Biochemist: The target is a bacterial DUF134 domain-containing protein, with this sequence: MTKLQQIPLFQDELEAMRLCDGEELTQDDAGKNMGVSRGTVQRLLAVGRKKMVRALTEGKALIIKNEQ

The starting nanobody is: QVQLQESGGGLVQAGGSLRLSCAASEHTDIILAAGWFRQAPGKEREFVAAIIWRAGDTYYADSVKGRFTISRDNAKRTQYLQMSSLKPEDTAVYYCAAEFLLEDDGSREVKLYWGQGTQVTVSS

Predicted complex (target, then binder):
């Protein structure tokens, strides 16, 4: 079996990207949609986007995880 | 189903330039990130460049920094790799790739898709 390192992508990180990067909502509108502040959306986007880049550049799988 | 279509490869003299294009098929899901890899005969595939689709942040392998530029046109769902100051060691099959958010009956997946590859040959 091929050894793959995995990068956990949490549901809130993915949802922020779906709303902002996919549906083109502003961070403020995404925050209203998610029930969090715009600042929280900004942090989730930064983390999620960084994970996407790591997965691509390092050849690692992204594994979607639930929040705790 | 997602399809990535590459174009722009060919033969060029050392010091020259080429621009590769990679278009995502219509009706595809959300593009989250995109990039390019290359593979020379008898060698392993290596990372070349990546871009975060909306934010526009770019990343490059050390071997191509300052010579290659990745970009995208969101309206055309197309990414580009502008290659300049080309060297014989840049000769390879270049593959575009993109990470898509897929939603299927309430579940989500981030999946990496690959193009078919386009040959770039740099002659001395």
């Amino acid at each position: 079996m091929t050894k793959l390192q995995q990068i956990p992508l949490f549901q809130d990180e993915l949802e922020a990207m779906r709303l902002c990067d996919g549906e083109e909502l502003t961070q403020d509108d995404a925050g209203k949609n998610m029930g969090v502040s715009r600042g929280t959306v900004q942090r989730l986007l930064a983390v999620g986007r960084k994970k996407m880049v790591r997965a691509l550049t390092e050849g690692k799988a992204l594994i979607i995880k639930n929040e705790q | 189903q997602v399809q990535l279509q590459e174009s722009g490869g060919g033969l060029v003299q050392a010091g020259g330039s080429l621009r590769l294009s990679c278009a995502a098929s219509e009706h595809t899901d959300i593009i989250l990130a995109a990039g390019w890899f290359r593979q020379a005969p008898g060698k392993e595939r290596e990372f070349v460049a990546a871009i975060i689709w909306r934010a526009g942040d770019t990343y490059y392998a050390d071997s191509v920094k300052g010579r290659f530029t990745i970009s995208r046109d969101n309206a055309k769902r197309t990414q580009y790799l502008q290659m300049s100051s080309l060297k014989p060691e840049d000769t390879a099959v270049y593959y575009c790739a993109a990470e898509f958010l897929l939603e299927d009956d309430g579940s989500r997946e981030v999946k990496l898709y690959w193009g078919q590859g386009t040959q770039v040959t740099v002659s001395s």

Structural biologist: All structures here are models, and the binding effects estimated from them have not been tested experimentally.

Biochemist: What does Leu32→Phe do in the nanobody's CDR1?

Structural biologist: Predicted binding is improved, and this variant becomes the reference. Leucine rests against the target's Met52, while phenylalanine also reaches Leu14, Met17 and Asp21. The broader ring probably covers more of this largely nonpolar helical surface.

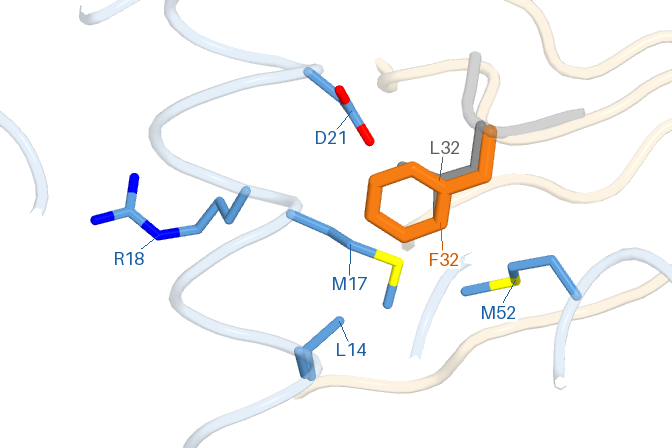
Leu32→Phe, with the old side chain gray, the new one orange, and target Leu14, Met17, Arg18, Asp21 and Met52 blue. Each close-up shows one of several predicted models, with close polar atoms joined by dashes; the description keeps to bonds found in a majority of the models.

Biochemist: And Glu109→Arg, in CDR3?

Structural biologist: Predicted binding is unchanged, so the reference stays. Either side chain only grazes target Ile64, suggesting that charge matters little here.

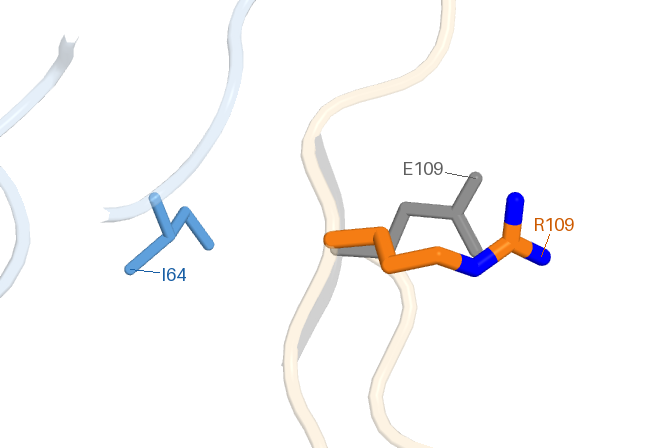
Glu109→Arg beside target Ile64.

Biochemist: How does Ala50→Met in CDR2 fare?

Structural biologist: It scores below the reference. Alanine touches target Leu56, and methionine adds Val53. The extra contact doesn't explain the loss, though the longer side chain may be hard to accommodate.

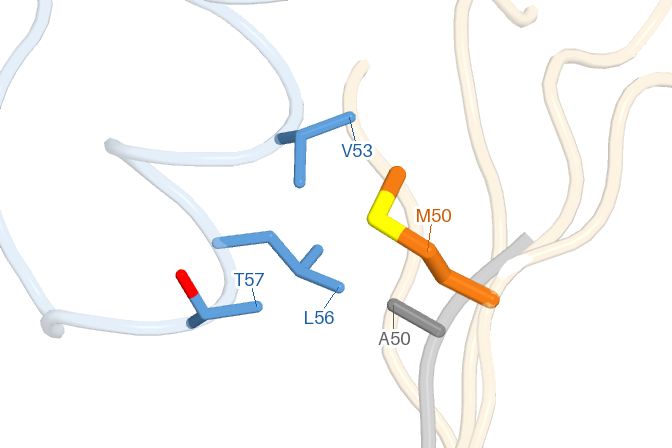
Ala50→Met with target Val53, Leu56 and Thr57.

Biochemist: What about Arg108→His in CDR3?

Structural biologist: That variant is predicted to bind more weakly. Arginine lies against target Leu14 and forms a salt bridge with Glu15, despite the nearby positive charge of Arg18. Histidine, shorter and mostly neutral, only brushes the surface, and losing those interactions without a replacement is the likely cost.

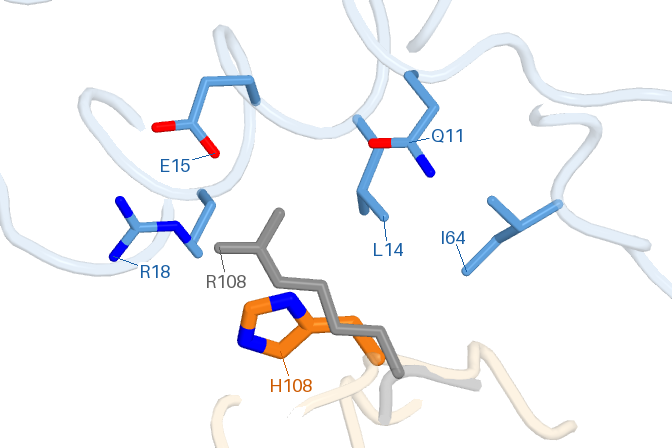
Arg108→His with target Leu14, Glu15, Arg18 and Ile64.

Biochemist: And Ala34→Ile in CDR1?

Structural biologist: Predicted affinity is lower. Both residues make only glancing contact with target Leu56, so the contacts offer no explanation.

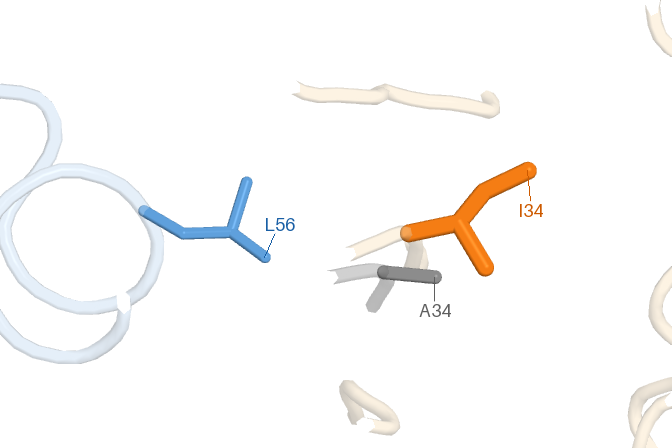
Ala34→Ile beside target Leu56.

Biochemist: What happens with Glu99→Asp in CDR3?

Structural biologist: It is computed to be unfavorable. Both acids touch target Met52, and binder Phe32 gains contact with target Arg18. The cause is unclear, but aspartate keeps the charge while offering less hydrocarbon to a nonpolar neighbor.

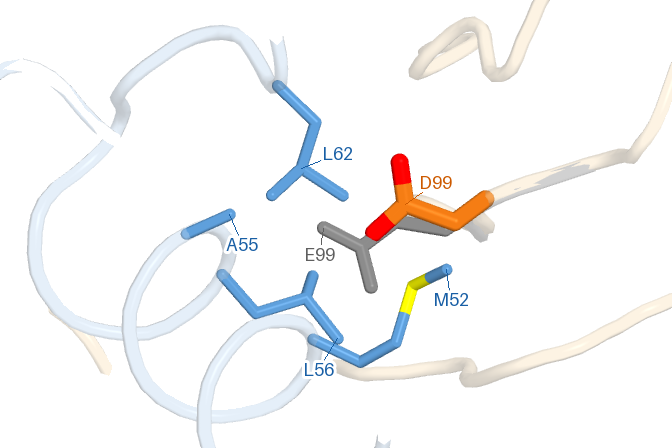
Glu99→Asp with target Met52, Ala55, Leu56 and Leu62.

Biochemist: How about Tyr59→Leu in CDR2?

Structural biologist: It scores about level with the reference, which keeps tyrosine. The ring leans on target Val53, whereas leucine only skims Val53 and Thr57, so that packing seems to contribute little.

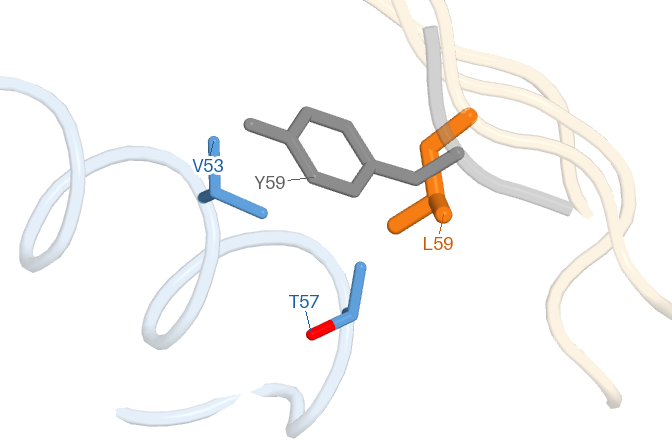
Tyr59→Leu with target Val53 and Thr57.

Biochemist: Back in CDR1, what does Phe32→Met do?

Structural biologist: Predicted binding is reduced. Methionine holds on to the target's Met17 and Met52 but loses Leu14 and Asp21. Like the original leucine, it appears too narrow to span the patch that the ring covers.

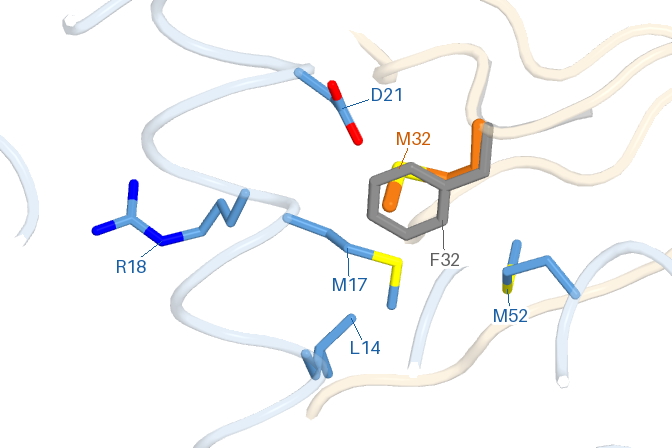
Phe32→Met with target Leu14, Met17, Asp21 and Met52.

Biochemist: And Ala55→Thr in the binder's CDR2?

Structural biologist: This variant is predicted to bind more tightly and is the new reference. Alanine scarcely reaches target Arg49, while threonine settles against it. The small increase in size plausibly closes a gap beside that helix.

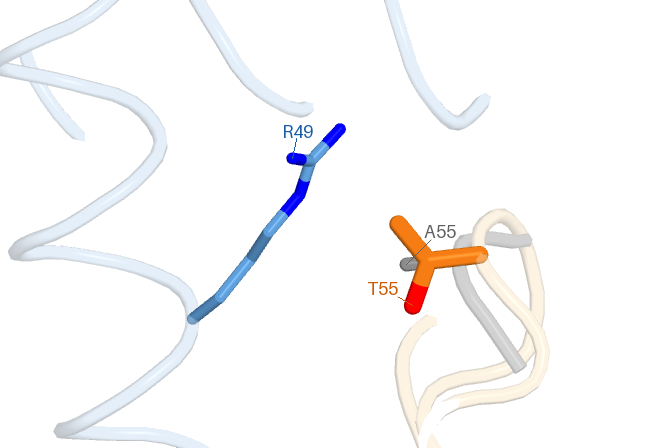
Binder Ala55→Thr beside target Arg49.

Biochemist: What does Arg108→Tyr do in CDR3?

Structural biologist: It scores below the reference. Tyrosine lies against target Arg18 but gives up the Leu14 contact and the Glu15 salt bridge, and binder Thr55 loses its contact with target Arg49. The new packing apparently fails to cover those losses.

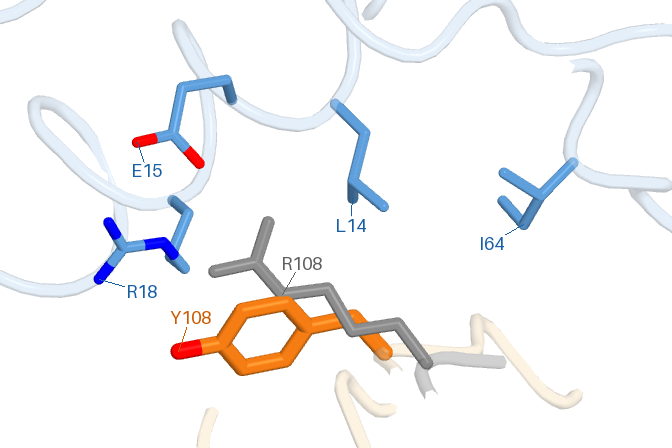
Arg108→Tyr with target Leu14, Glu15 and Arg18.

Biochemist: How does Arg54→Lys in CDR2 compare?

Structural biologist: Predicted affinity is higher, and lysine is carried forward. Arginine touches target Asp21 and Glu24, lysine only Asp21, so the contacts don't account for the gain. A slimmer positive side chain may simply fit this acidic spot more easily.

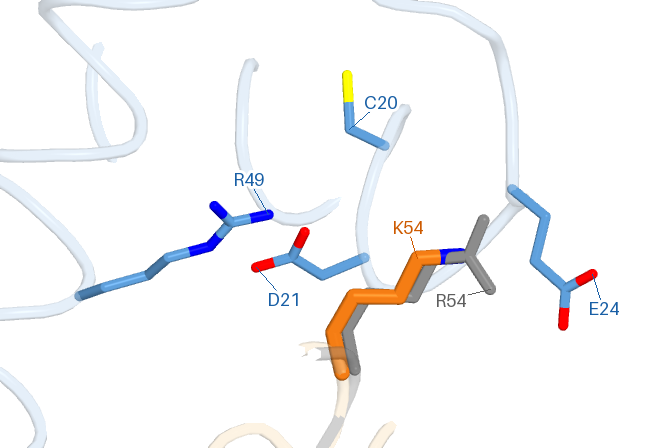
Arg54→Lys with target Cys20, Asp21, Glu24 and Arg49.

Biochemist: And Lys54→Gly at the same position?

Structural biologist: Predicted binding is reduced. Glycine hardly reaches target Asp21, where lysine makes steady contact. Losing both reach and positive charge probably matters, and glycine may also loosen the loop.

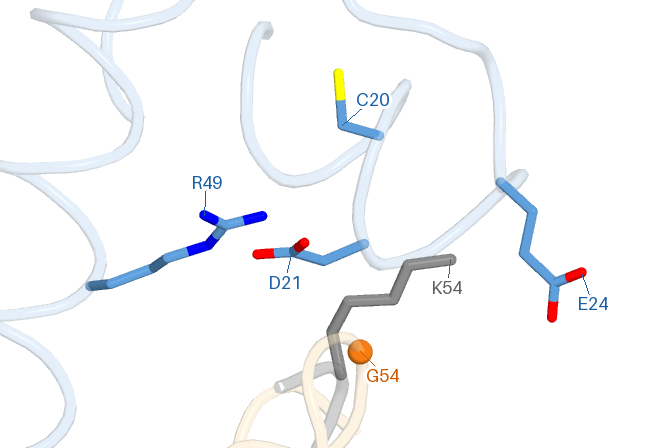
Lys54→Gly with target Asp21 and Glu24.

Biochemist: What about Glu99→Ile in CDR3?

Structural biologist: The mutation is computed to be favorable and joins the reference. Glutamate here touches target Met52 and Leu56, and isoleucine adds Leu62. Binder Val110 also shifts from target Met52 onto Leu9, Leu14 and Ile64, while binder Arg108 leaves Leu14. This hydrophobic patch seems to prefer a nonpolar side chain to either acid.

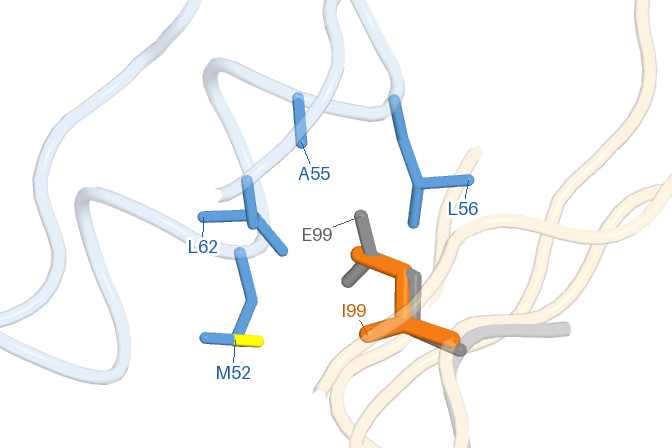
Glu99→Ile with target Met52, Leu56 and Leu62.

Biochemist: With Ile99 in place, what does Arg108→Tyr do?

Structural biologist: Predicted binding is now about unchanged, and arginine stays. Tyrosine trades the salt bridge to target Glu15 for packing and a hydrogen bond with Arg18, and removes a close pairing of positive charges. The trade may come out even this time because the hydrogen bond is new and arginine has already lost its Leu14 contact.

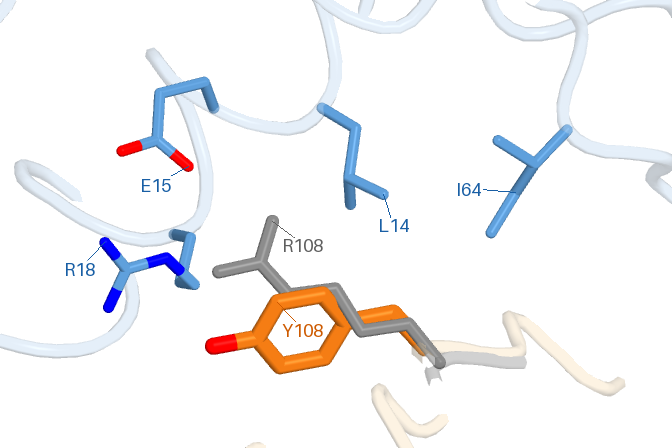
Arg108→Tyr with target Leu14, Glu15, Arg18 and Ile64.

Biochemist: And next door, Ser107→Glu?

Structural biologist: It is computed to be neutral and isn't kept. Neither residue has a lasting contact with the target, so the added charge has no evident partner.

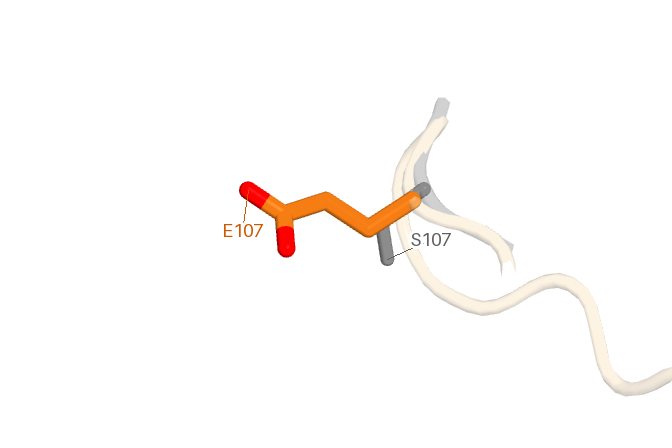
Ser107→Glu, with no target residue close enough to draw.

Biochemist: How about Asp105→Gly, also in CDR3?

Structural biologist: Predicted affinity is about the same, and the reference stands. This position doesn't steadily engage the target with or without its side chain.

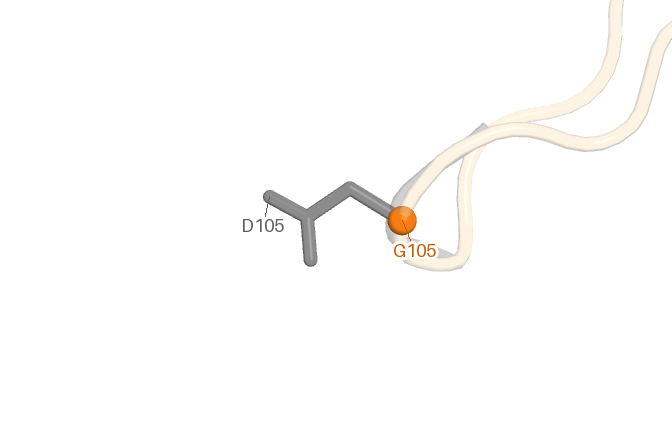
Asp105→Gly, with no target residue near enough to show.

Biochemist: What does Lys54→Val do in CDR2?

Structural biologist: The variant is predicted to bind more weakly. Valine still touches target Asp21 but cannot complement its charge, and binder Ile52 loses contact with target Arg49. Together with the glycine result, this suggests a preference for a long, positive side chain.

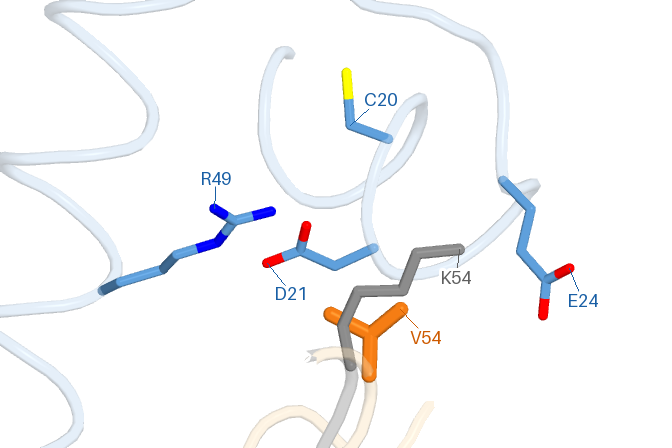
Lys54→Val with target Asp21, Glu24 and Arg49.

Biochemist: And Leu112→Thr in CDR3?

Structural biologist: It scores above the reference and replaces it. Leucine sits against target Gly59, whereas threonine only brushes Leu56. The contacts leave the gain unexplained, though a smaller, more polar residue may suit this position.

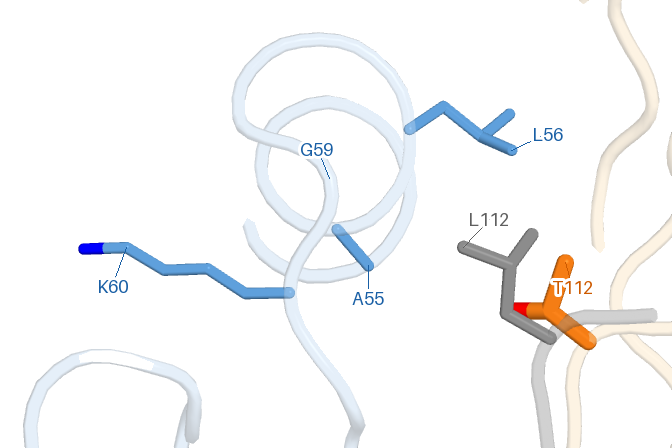
Leu112→Thr with target Leu56, Gly59 and Lys60.

Biochemist: What happens with Val110→Trp in CDR3?

Structural biologist: Predicted binding is sharply reduced. Valine nestles among target Leu9, Leu14, Leu62 and Ile64, and tryptophan keeps these and adds Met52. Meanwhile binder Phe32 trades target Leu14 for Asp21, and binder Ala33 meets target Met52. The bulky ring probably overfills the site and disturbs neighboring packing.

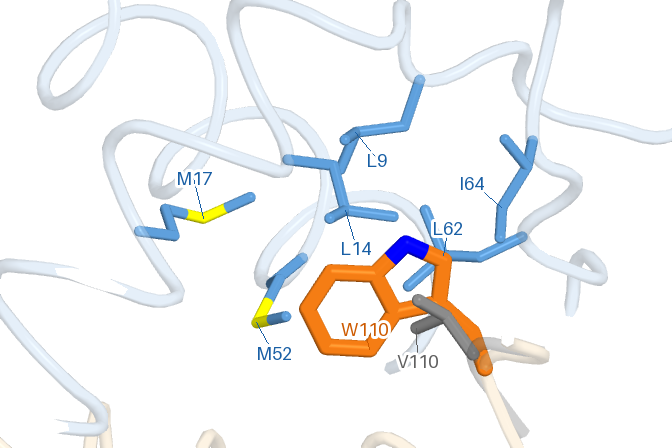
Val110→Trp with target Leu9, Leu14, Met52, Leu62 and Ile64.

Biochemist: Which design is best overall?

Structural biologist: The variant carrying Leu32→Phe + Arg54→Lys + Ala55→Thr + Glu99→Ile + Leu112→Thr. It scores far above the starting nanobody, and its interface is predicted with confidence. Its sequence is: QVQLQESGGGLVQAGGSLRLSCAASEHTDIIFAAGWFRQAPGKEREFVAAIIWKTGDTYYADSVKGRFTISRDNAKRTQYLQMSSLKPEDTAVYYCAAIFLLEDDGSREVKTYWGQGTQVTVSS

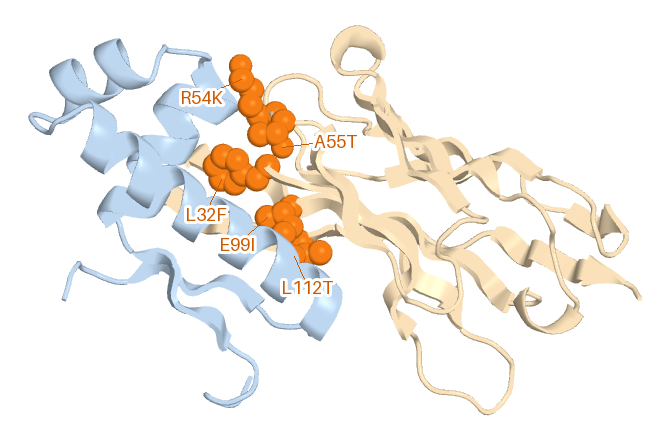
The final complex, with the target pale blue, the binder pale orange and the side chains that differ from the start as orange spheres.

Biochemist: So what does this target want from a binder?

Structural biologist: The predictions favor well-sized nonpolar side chains over its hydrophobic helices and strands. An aromatic Phe32 covers target Leu14, Met17 and Met52. Ile99 meets target Met52, Leu56 and Leu62, and a compact Val110 fits among target Leu9, Leu14, Leu62 and Ile64. The binder's Phe37, Phe47, Ile52 and Leu101 add packing, though no variant probes them.

Around that core, the models prefer lysine at binder position 54 beside target Asp21, threonine at 55 against target Arg49, and threonine over leucine at 112. Binder position 108 seems to need a polar interaction, either arginine with target Glu15 or, once Ile99 is present, tyrosine with target Arg18.

They disfavor extra bulk at binder positions 34, 50 and especially 110, an acid at 99, histidine at 108, and short, uncharged residues at 54. The charge changes at 105, 107 and 109 make little predicted difference, and touching more of the target does not by itself raise predicted affinity.